# Nanobody edits against Protein yippee-like

The target is Protein yippee-like: MAPRGGTAQAEQHARTFRSYLPMGVRTYSCIHCRAHLADHHQLISKSFQGSQGRAYLFNSVVNVGCGPAEERVLLTGLHAVADIYCESCKTTLGWKYEHAFETSQKYKEGKYIIEVAHMVKENCWE

The starting nanobody, numbered sequentially like the target: QVQLVESGGGLVQVGGSLRLSCVVSGSNFEDAAVGWYRQAPGKRREMVADIGMFGDTNYAGSVKGRFTISRDNAKKTSYLQMNNVKPEDTGVYYCRLIHEVGYWGQGTQVTVSS

Structure prediction before any mutation:
């Protein structure tokens, strides 16, 4: 919840979320509310797809809530995945791989997909 | 059509060294992590090492300090330098590009002899 404020500058200061990524690193933020989502160095692969186009696989993320895990048959086999959302503004972000039933796919377990359409680059980008 | 070709395998004596190469074509190699795995007869394929897009590395405990993974994005190639090899390092070595489809190479045999 953003605290109540008066001016547009106060509204920028009222964007509050639970975790802040370290200063001085490249980060991704929620496109709607600018909550921090991921450190660029947590990026594992840019070579994924979601319903809104290109998606990135991250080792870890912040300020992200998970829905219930559901079994889904994906292109690469059966997985248990949970939809993920920005904790701050509840916008849909992508999904988390909870379990991969094929041994060859277990490298995804515990990792997060965020669709590029839901992110903006923030902090220390050139 | 993503393709990965491992090479550099062969016979090596215990305590010796060997360098494996994995050349990737048909993809943006630089946009994904690369992993090396191995499989001994009758065993499951296991992770040996991986290297991220930014050069960060991880190793299985059994090879840490002996193996070094690297990548050369200009050549679209990952290397696995195997030093001080042991009999338990024998197996088929595979490289993998971390991609939604999860592409694998055909494998290269490494045999450690005493």
């Amino acid at each position: 919840m953003a605290p109540r404020g008066g001016t547009a500058q106060a509204e920028q200061h009222a964007r509050t979320f639970r975790s802040y990524l370290p200063m001085g690193v490249r980060t991704y933020s929620c496109i709607h509310c600018r909550a921090h989502l991921a450190d660029h160095h947590q990026l594992i692969s840019k070579s994924f797809q979601g319903s809104q186009g290109r998606a990135y696989l991250f080792n870890s993320v912040v300020n992200v809530g998970c829905g219930p895990a559901e079994e889904r048959v994906l292109l690469t086999g059966l997985h248990a995945v949970a939809d993920i959302y920005c904790e701050s503004c509840k916008t849909t972000l992508g999904w988390k791989y909870e379990h991969a039933f094929e041994t060859s796919q277990k490298y995804k377990e515990g990792k997060y997909i965020i669709e590029v359409a839901h992110m903006v680059k923030e902090n220390c980008w050139e | 059509q993503v393709q990965l070709v491992e090479s550099g395998g062969g016979l090596v004596q215990v305590g010796g060294s060997l360098r494996l190469s994995c050349v990737v074509s048909g993809s943006n190699f630089e946009d994904a992590a690369v992993g090396w795995y191995r499989q001994a007869p009758g065993k499951r394929r296991e992770m040996v090492a991986d290297i991220g897009m930014f050069g960060d590395t991880n190793y299985a405990g059994s090879v840490k300090g002996r193996f070094t993974i690297s990548r050369d994005n200009a050549k679209k190639t990952s290397y696995l330098q195997m030093n001080n090899v042991k009999p338990e390092d024998t197996g088929v070595y595979y490289c993998r590009l971390i991609h939604e489809v999860g592409y694998w190479g055909q494998g290269t045999q490494v045999t450690v002899s005493s």

All structures and binding effects here are computed predictions, and none has been measured.

## CDR1 and CDR2 along the target's 40–46 stretch

With A33S in CDR1, the complex is predicted to be far more loosely bound. The binder's A33 makes a backbone-to-backbone hydrogen bond with target I44, which serine could in principle keep. The variant has no reliable pose, so contacts can't explain the drop.

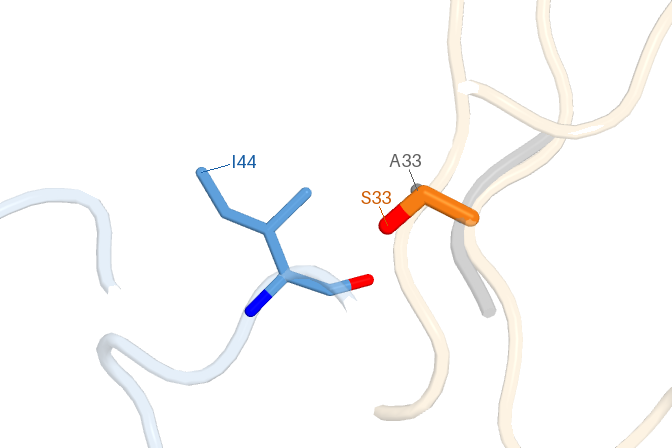
A33S laid onto the earlier pose near target I44, with the old side chain gray, the new one orange and target residues blue. These views use one predicted model apiece and draw its polar contacts as dashes; the text follows the consensus of the predictions, so the two can differ.

The candidate containing D31G+F54Y+I98V, one edit per CDR, is expected to bind much more weakly. Beforehand, D31 pairs backbones with target K46, F54 rests on target H40 and H41, and I98 sits against target I44 and Y107. Glycine and valine both offer less packing surface, but with no trustworthy pose I can't assign blame.

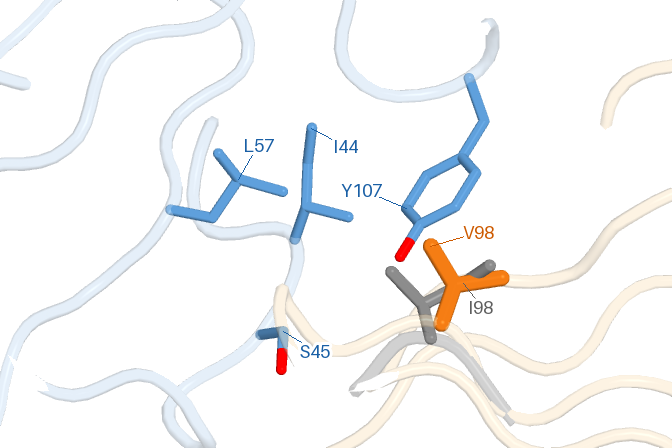
I98V laid onto the earlier pose, with target I44, S45, L57 and Y107.

## CDR3 at the target's S47, and the flanking loops

H99A+E100D in CDR3 is predicted to be favorable and becomes the best design so far. A99 gives up the histidine's contact with target S47 but keeps its backbone bond to target Y107. D100 retains the glutamate's contacts with target S47, F48 and Q49, and adds a backbone bond to target K108. Smaller side chains may let the loop settle more closely.

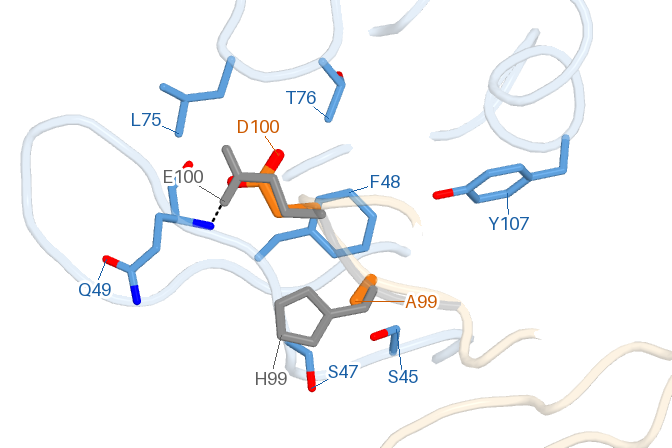
H99A+E100D, with target S47, F48, Q49 and Y107.

With D31Y+F54W+A99S, the modelled complex is much looser, and the binder can't be placed reliably. Tyrosine removes the charge behind D31's salt bridge to target K46, tryptophan adds bulk by target H40 and H41, and serine adds a hydroxyl where A99's backbone bonds to target Y107. Any of these could be responsible.

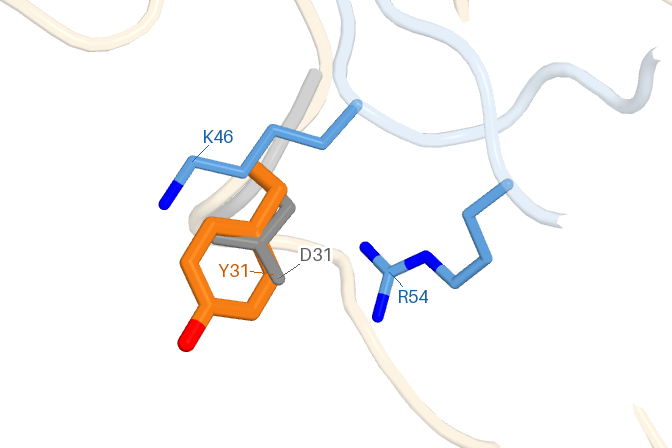
D31Y laid onto the earlier pose, with target K46 and R54.

The candidate containing A33S+D100E is predicted to bind about as tightly as the best design so far and isn't kept. S33 adds a side-chain hydrogen bond to the backbone of target I44, while the binder's A32 loses contact with target S45. E100 matches all of D100's contacts. Serine at 33 is tolerated here, so its effect seems to depend on the surrounding sequence.

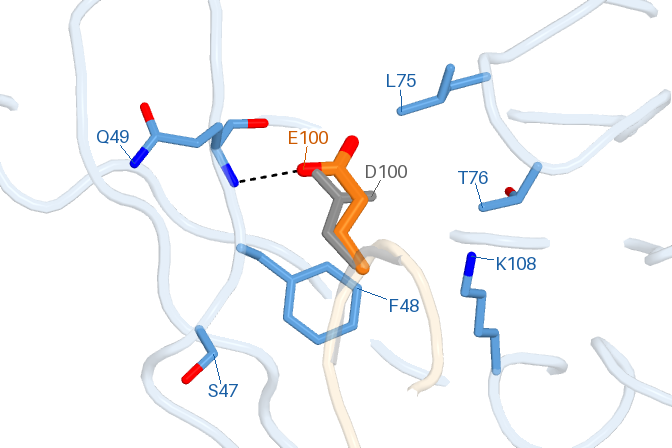
D100E, with target S47, F48, Q49 and K108.

F54Y alone, in CDR2, is computed to be unfavorable. The ring still lies against target H40 and H41, and the new hydroxyl hydrogen-bonds to H40. That bond may not repay the cost of stripping water from the hydroxyl.

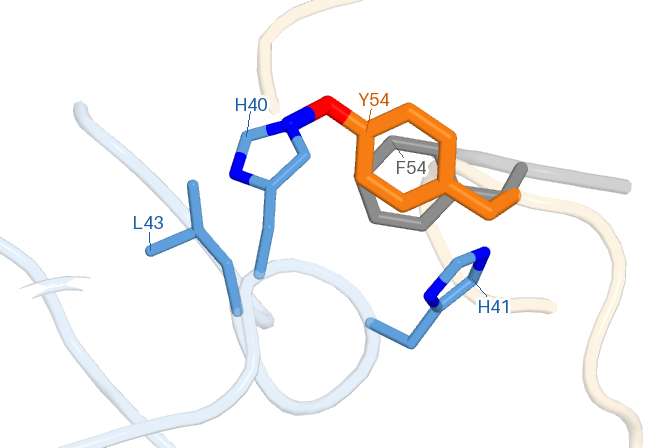
F54Y, with target H40, H41 and L43.

## CDR3 against the target's 104–107 helix

With A33S+R96Y+V101D, the complex is predicted to be tighter, and all three edits carry forward. S33 again bonds to the backbone of target I44. In CDR3, Y96 loses the arginine's bond to the backbone of target S104 and only grazes target Y107, while D101, like the valine, hardly reaches the target. The binder's I98 gains packing on target F48, and its W104 on target S104, so the benefit may be partly indirect.

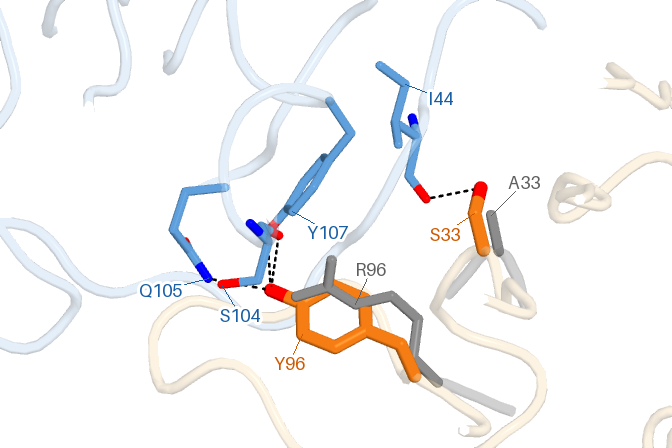
R96Y+A33S, with target I44, S104, Q105 and Y107.

The candidate containing G102L in CDR3 is expected to bind more tightly and becomes the best design so far. Glycine only brushes target T76 and Q105, whereas leucine packs against target Y107 and bonds to it through its backbone. Covering that aromatic ring with a hydrophobic side chain plausibly helps.

The pose also shifts. The binder's S33, M53 and F54 gain packing on target I44, S45 and L43, respectively. In exchange, D31 loses its salt bridge to target K46, F54 leaves target H41, and I98 loses its backbone bond to target S45.

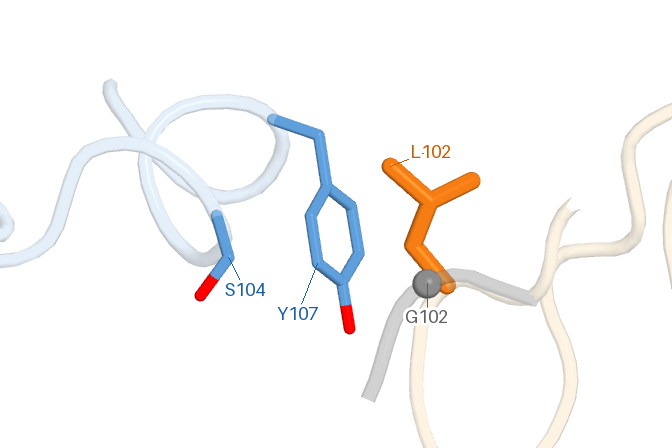
G102L near target S104 and Y107, with the old binder laid onto the new pose.

M53N+L102F is predicted to be strongly unfavorable, with no dependable pose. In CDR2, a polar amide replaces a methionine lying against target L43, S45 and K46. In CDR3, a larger, rigid ring replaces the leucine on target Y107. Lost hydrophobic contact or crowding could each explain it.

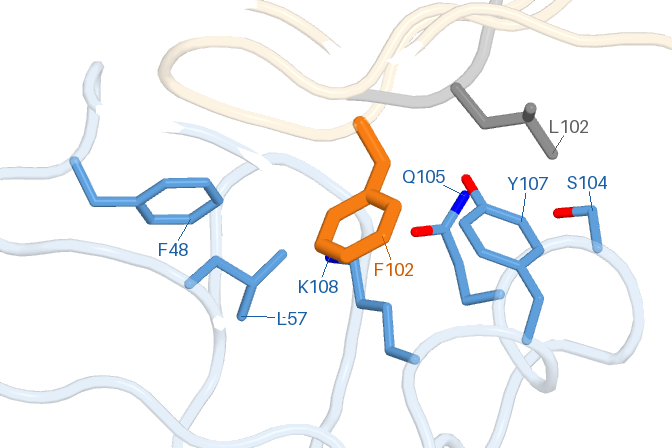
L102F, with target F48, L57, S104 and Y107.

## CDR2 and CDR3 along the target's 43–47 loop

With A99V, the modelled complex is far more loosely bound. In the shifted pose, the backbone of binder residue 99 bonds to target S45. Valine keeps that bond, but neighboring D100 loses contact with target S47. I suspect the branched side chain disturbs the loop's fit.

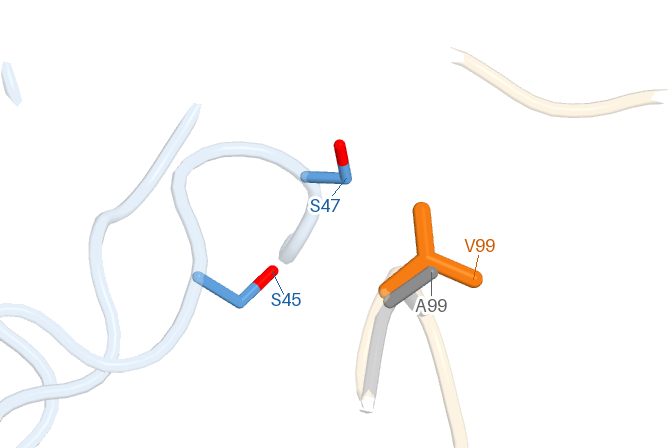
A99V, with target S45 and S47.

The candidate containing V34A+M53V is predicted to bind more tightly, and both edits are kept. CDR1 residue 34 has no consistent target contact either way. V53 holds on to target L43 but drops the methionine's contacts with target S45 and K46. The contacts don't explain the gain, and neither edit is tested alone.

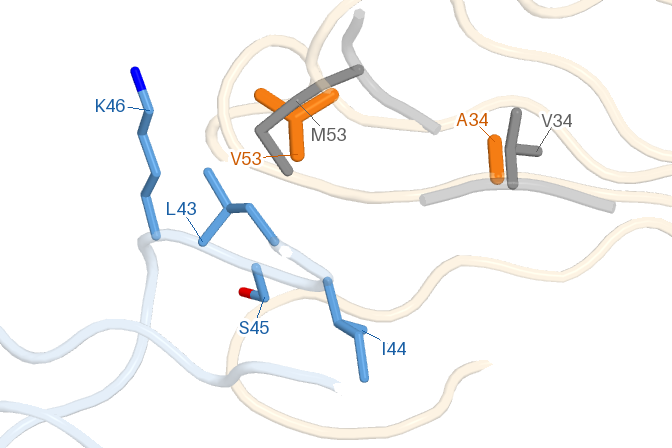
V34A+M53V, with target L43, I44, S45 and K46.

D100P is computed to be highly unfavorable. Proline keeps the aspartate's packing on target S47, adds target F48 and makes a backbone bond to target Y107. However, the backbone bond to target S45 moves from the binder's A99 to I98, and D101 loses its bond to target Y107. Proline's constrained backbone probably rearranges CDR3.

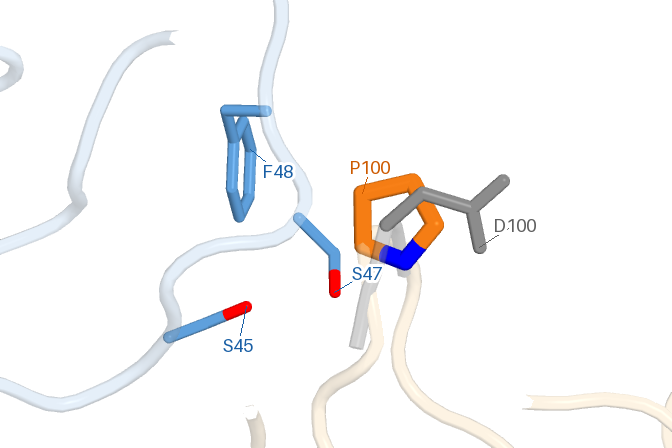
D100P, with target S45, S47 and F48.

With A32I+D100T+L102M, the complex is expected to be much looser. In CDR1, A32 only skims target I44, whereas I32 packs against target S47. T100 trades packing on S47 for hydrogen bonds to target S47, Y107 and K108, and M102 keeps the leucine's contacts. As with D100P, the A99 bond to target S45 and the D101 bond to target Y107 disappear, and the new contacts apparently don't compensate.

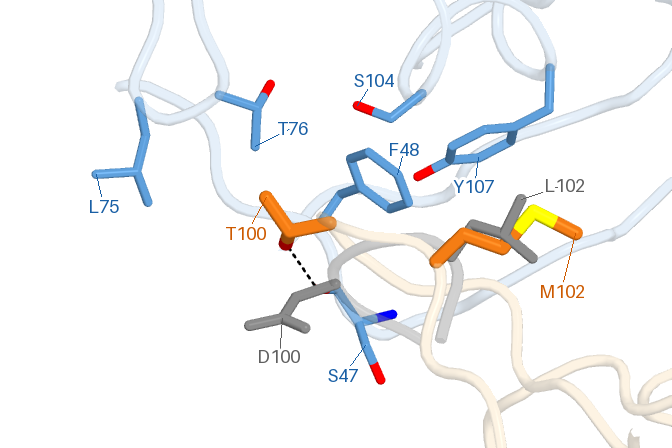
D100T+L102M, with target S47, F48, S104 and Y107.

## The CDR loops at the target's H40, K46 and Y107

The candidate containing F54Y+D101N+L102E is predicted to bind far more weakly. Y54 keeps the phenylalanine's packing on target H40, L43 and W125, and adds hydrogen bonds to target Y28 and K46. D101 by now bonds to target Q105 and Y107, but N101 keeps only Q105. E102 stays against Y107 but loses the backbone bond. A charge against that ring may be costly, though the edits can't be separated.

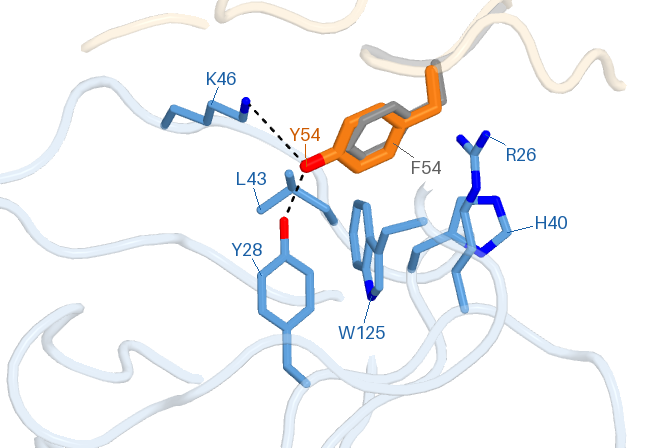
F54Y, with target Y28, H40, L43, K46 and W125.

D31L+A99H is modelled as strongly unfavorable and yields no credible pose. Leucine can't form the salt bridge that D31 now makes with target R54. Histidine brings bulk back to binder position 99, whose backbone bonds to target S45. Either could hurt.

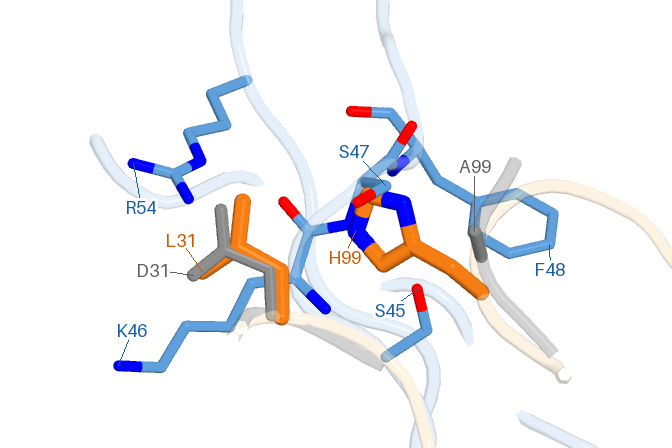
D31L+A99H laid onto the earlier pose, with target S45, K46, S47 and R54.

With S33I, the predicted complex is far looser and its pose is uncertain. S33 nestles against target I44 and bonds to its backbone through both main chain and hydroxyl. Isoleucine lacks the hydroxyl and is probably too bulky for such a close approach.

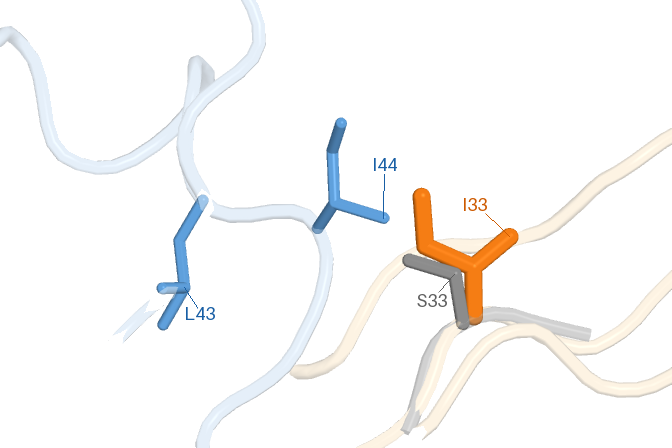
S33I laid onto the earlier pose, with target L43 and I44.

The candidate containing S33A+F54P+L102P is expected to bind much more weakly. A33 loses the side-chain bond to target I44, and P54 swaps target H40, L43 and W125 for H41 alone. P102, with no backbone NH, still touches target Y107 but no longer bonds to it. Contacts reshuffle elsewhere too: D31 regains its salt bridge to target K46, while A99, D100 and D101 lose contacts with target S45, S47 and Q105, respectively.

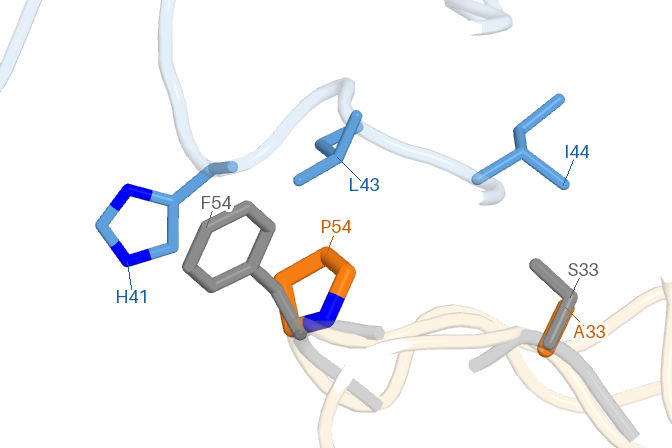
F54P+S33A near target H41, L43 and I44, with the old binder laid onto the new pose.

D31E has essentially no predicted effect and isn't kept. Glutamate preserves the backbone pairing and packing with target K46 and the salt bridge to target R54, and adds a hydrogen bond to target S47. Either acid seems to suit this basic patch.

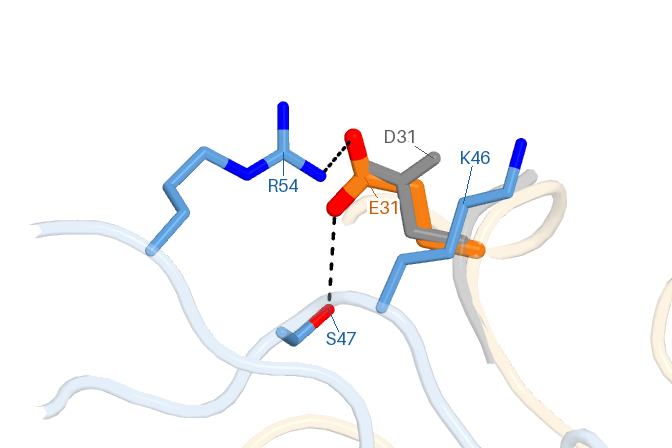
D31E, with target K46, S47 and R54.

## What this target wants from a binder

The best design overall carries A33S+V34A+M53V+R96Y+H99A+E100D+V101D+G102L and is predicted to bind far more tightly than the start, with a confidently modelled interface.

Its sequence: QVQLVESGGGLVQVGGSLRLSCVVSGSNFEDASAGWYRQAPGKRREMVADIGVFGDTNYAGSVKGRFTISRDNAKKTSYLQMNNVKPEDTGVYYCYLIADDLYWGQGTQVTVSS

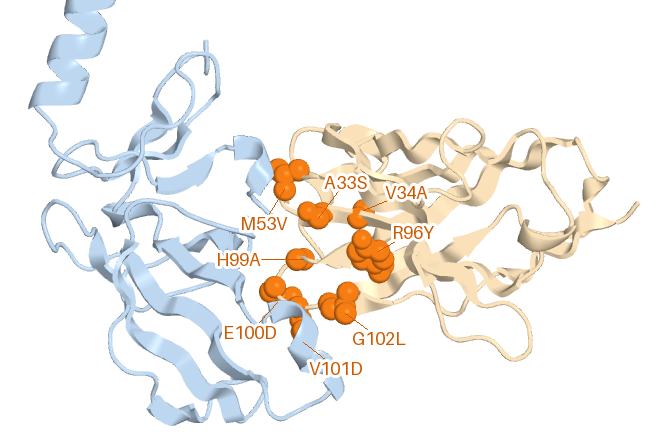
The final complex, with the target pale blue, the binder pale orange and side chains that differ from the start as orange spheres.

The predictions favor a binder that hydrogen-bonds along the backbone of the target's 44–46 stretch. In CDR1, that means an acid at 31, near target K46 and R54, and a small residue at 33, against target I44. In CDR2, V53 and F54 give hydrophobic cover to target L43, with F54 also reaching target H40 and W125.

In CDR3, the models favor I98 between target I44 and Y107, a small A99 beside target S45, D100 against target S47, and D101 bonding to target Q105 and Y107. Leucine at 102, against Y107, is the one improvement traced to a single edit.

The edits to avoid, on these predictions, are isoleucine at 33, valine at 99, proline at 100 and tyrosine at 54. Removing the acid at 31 or replacing L102 also looks risky, though those changes appear only in combinations. Extra hydrogen bonds alone are a poor guide, since several candidates gain them and are still predicted to bind more weakly.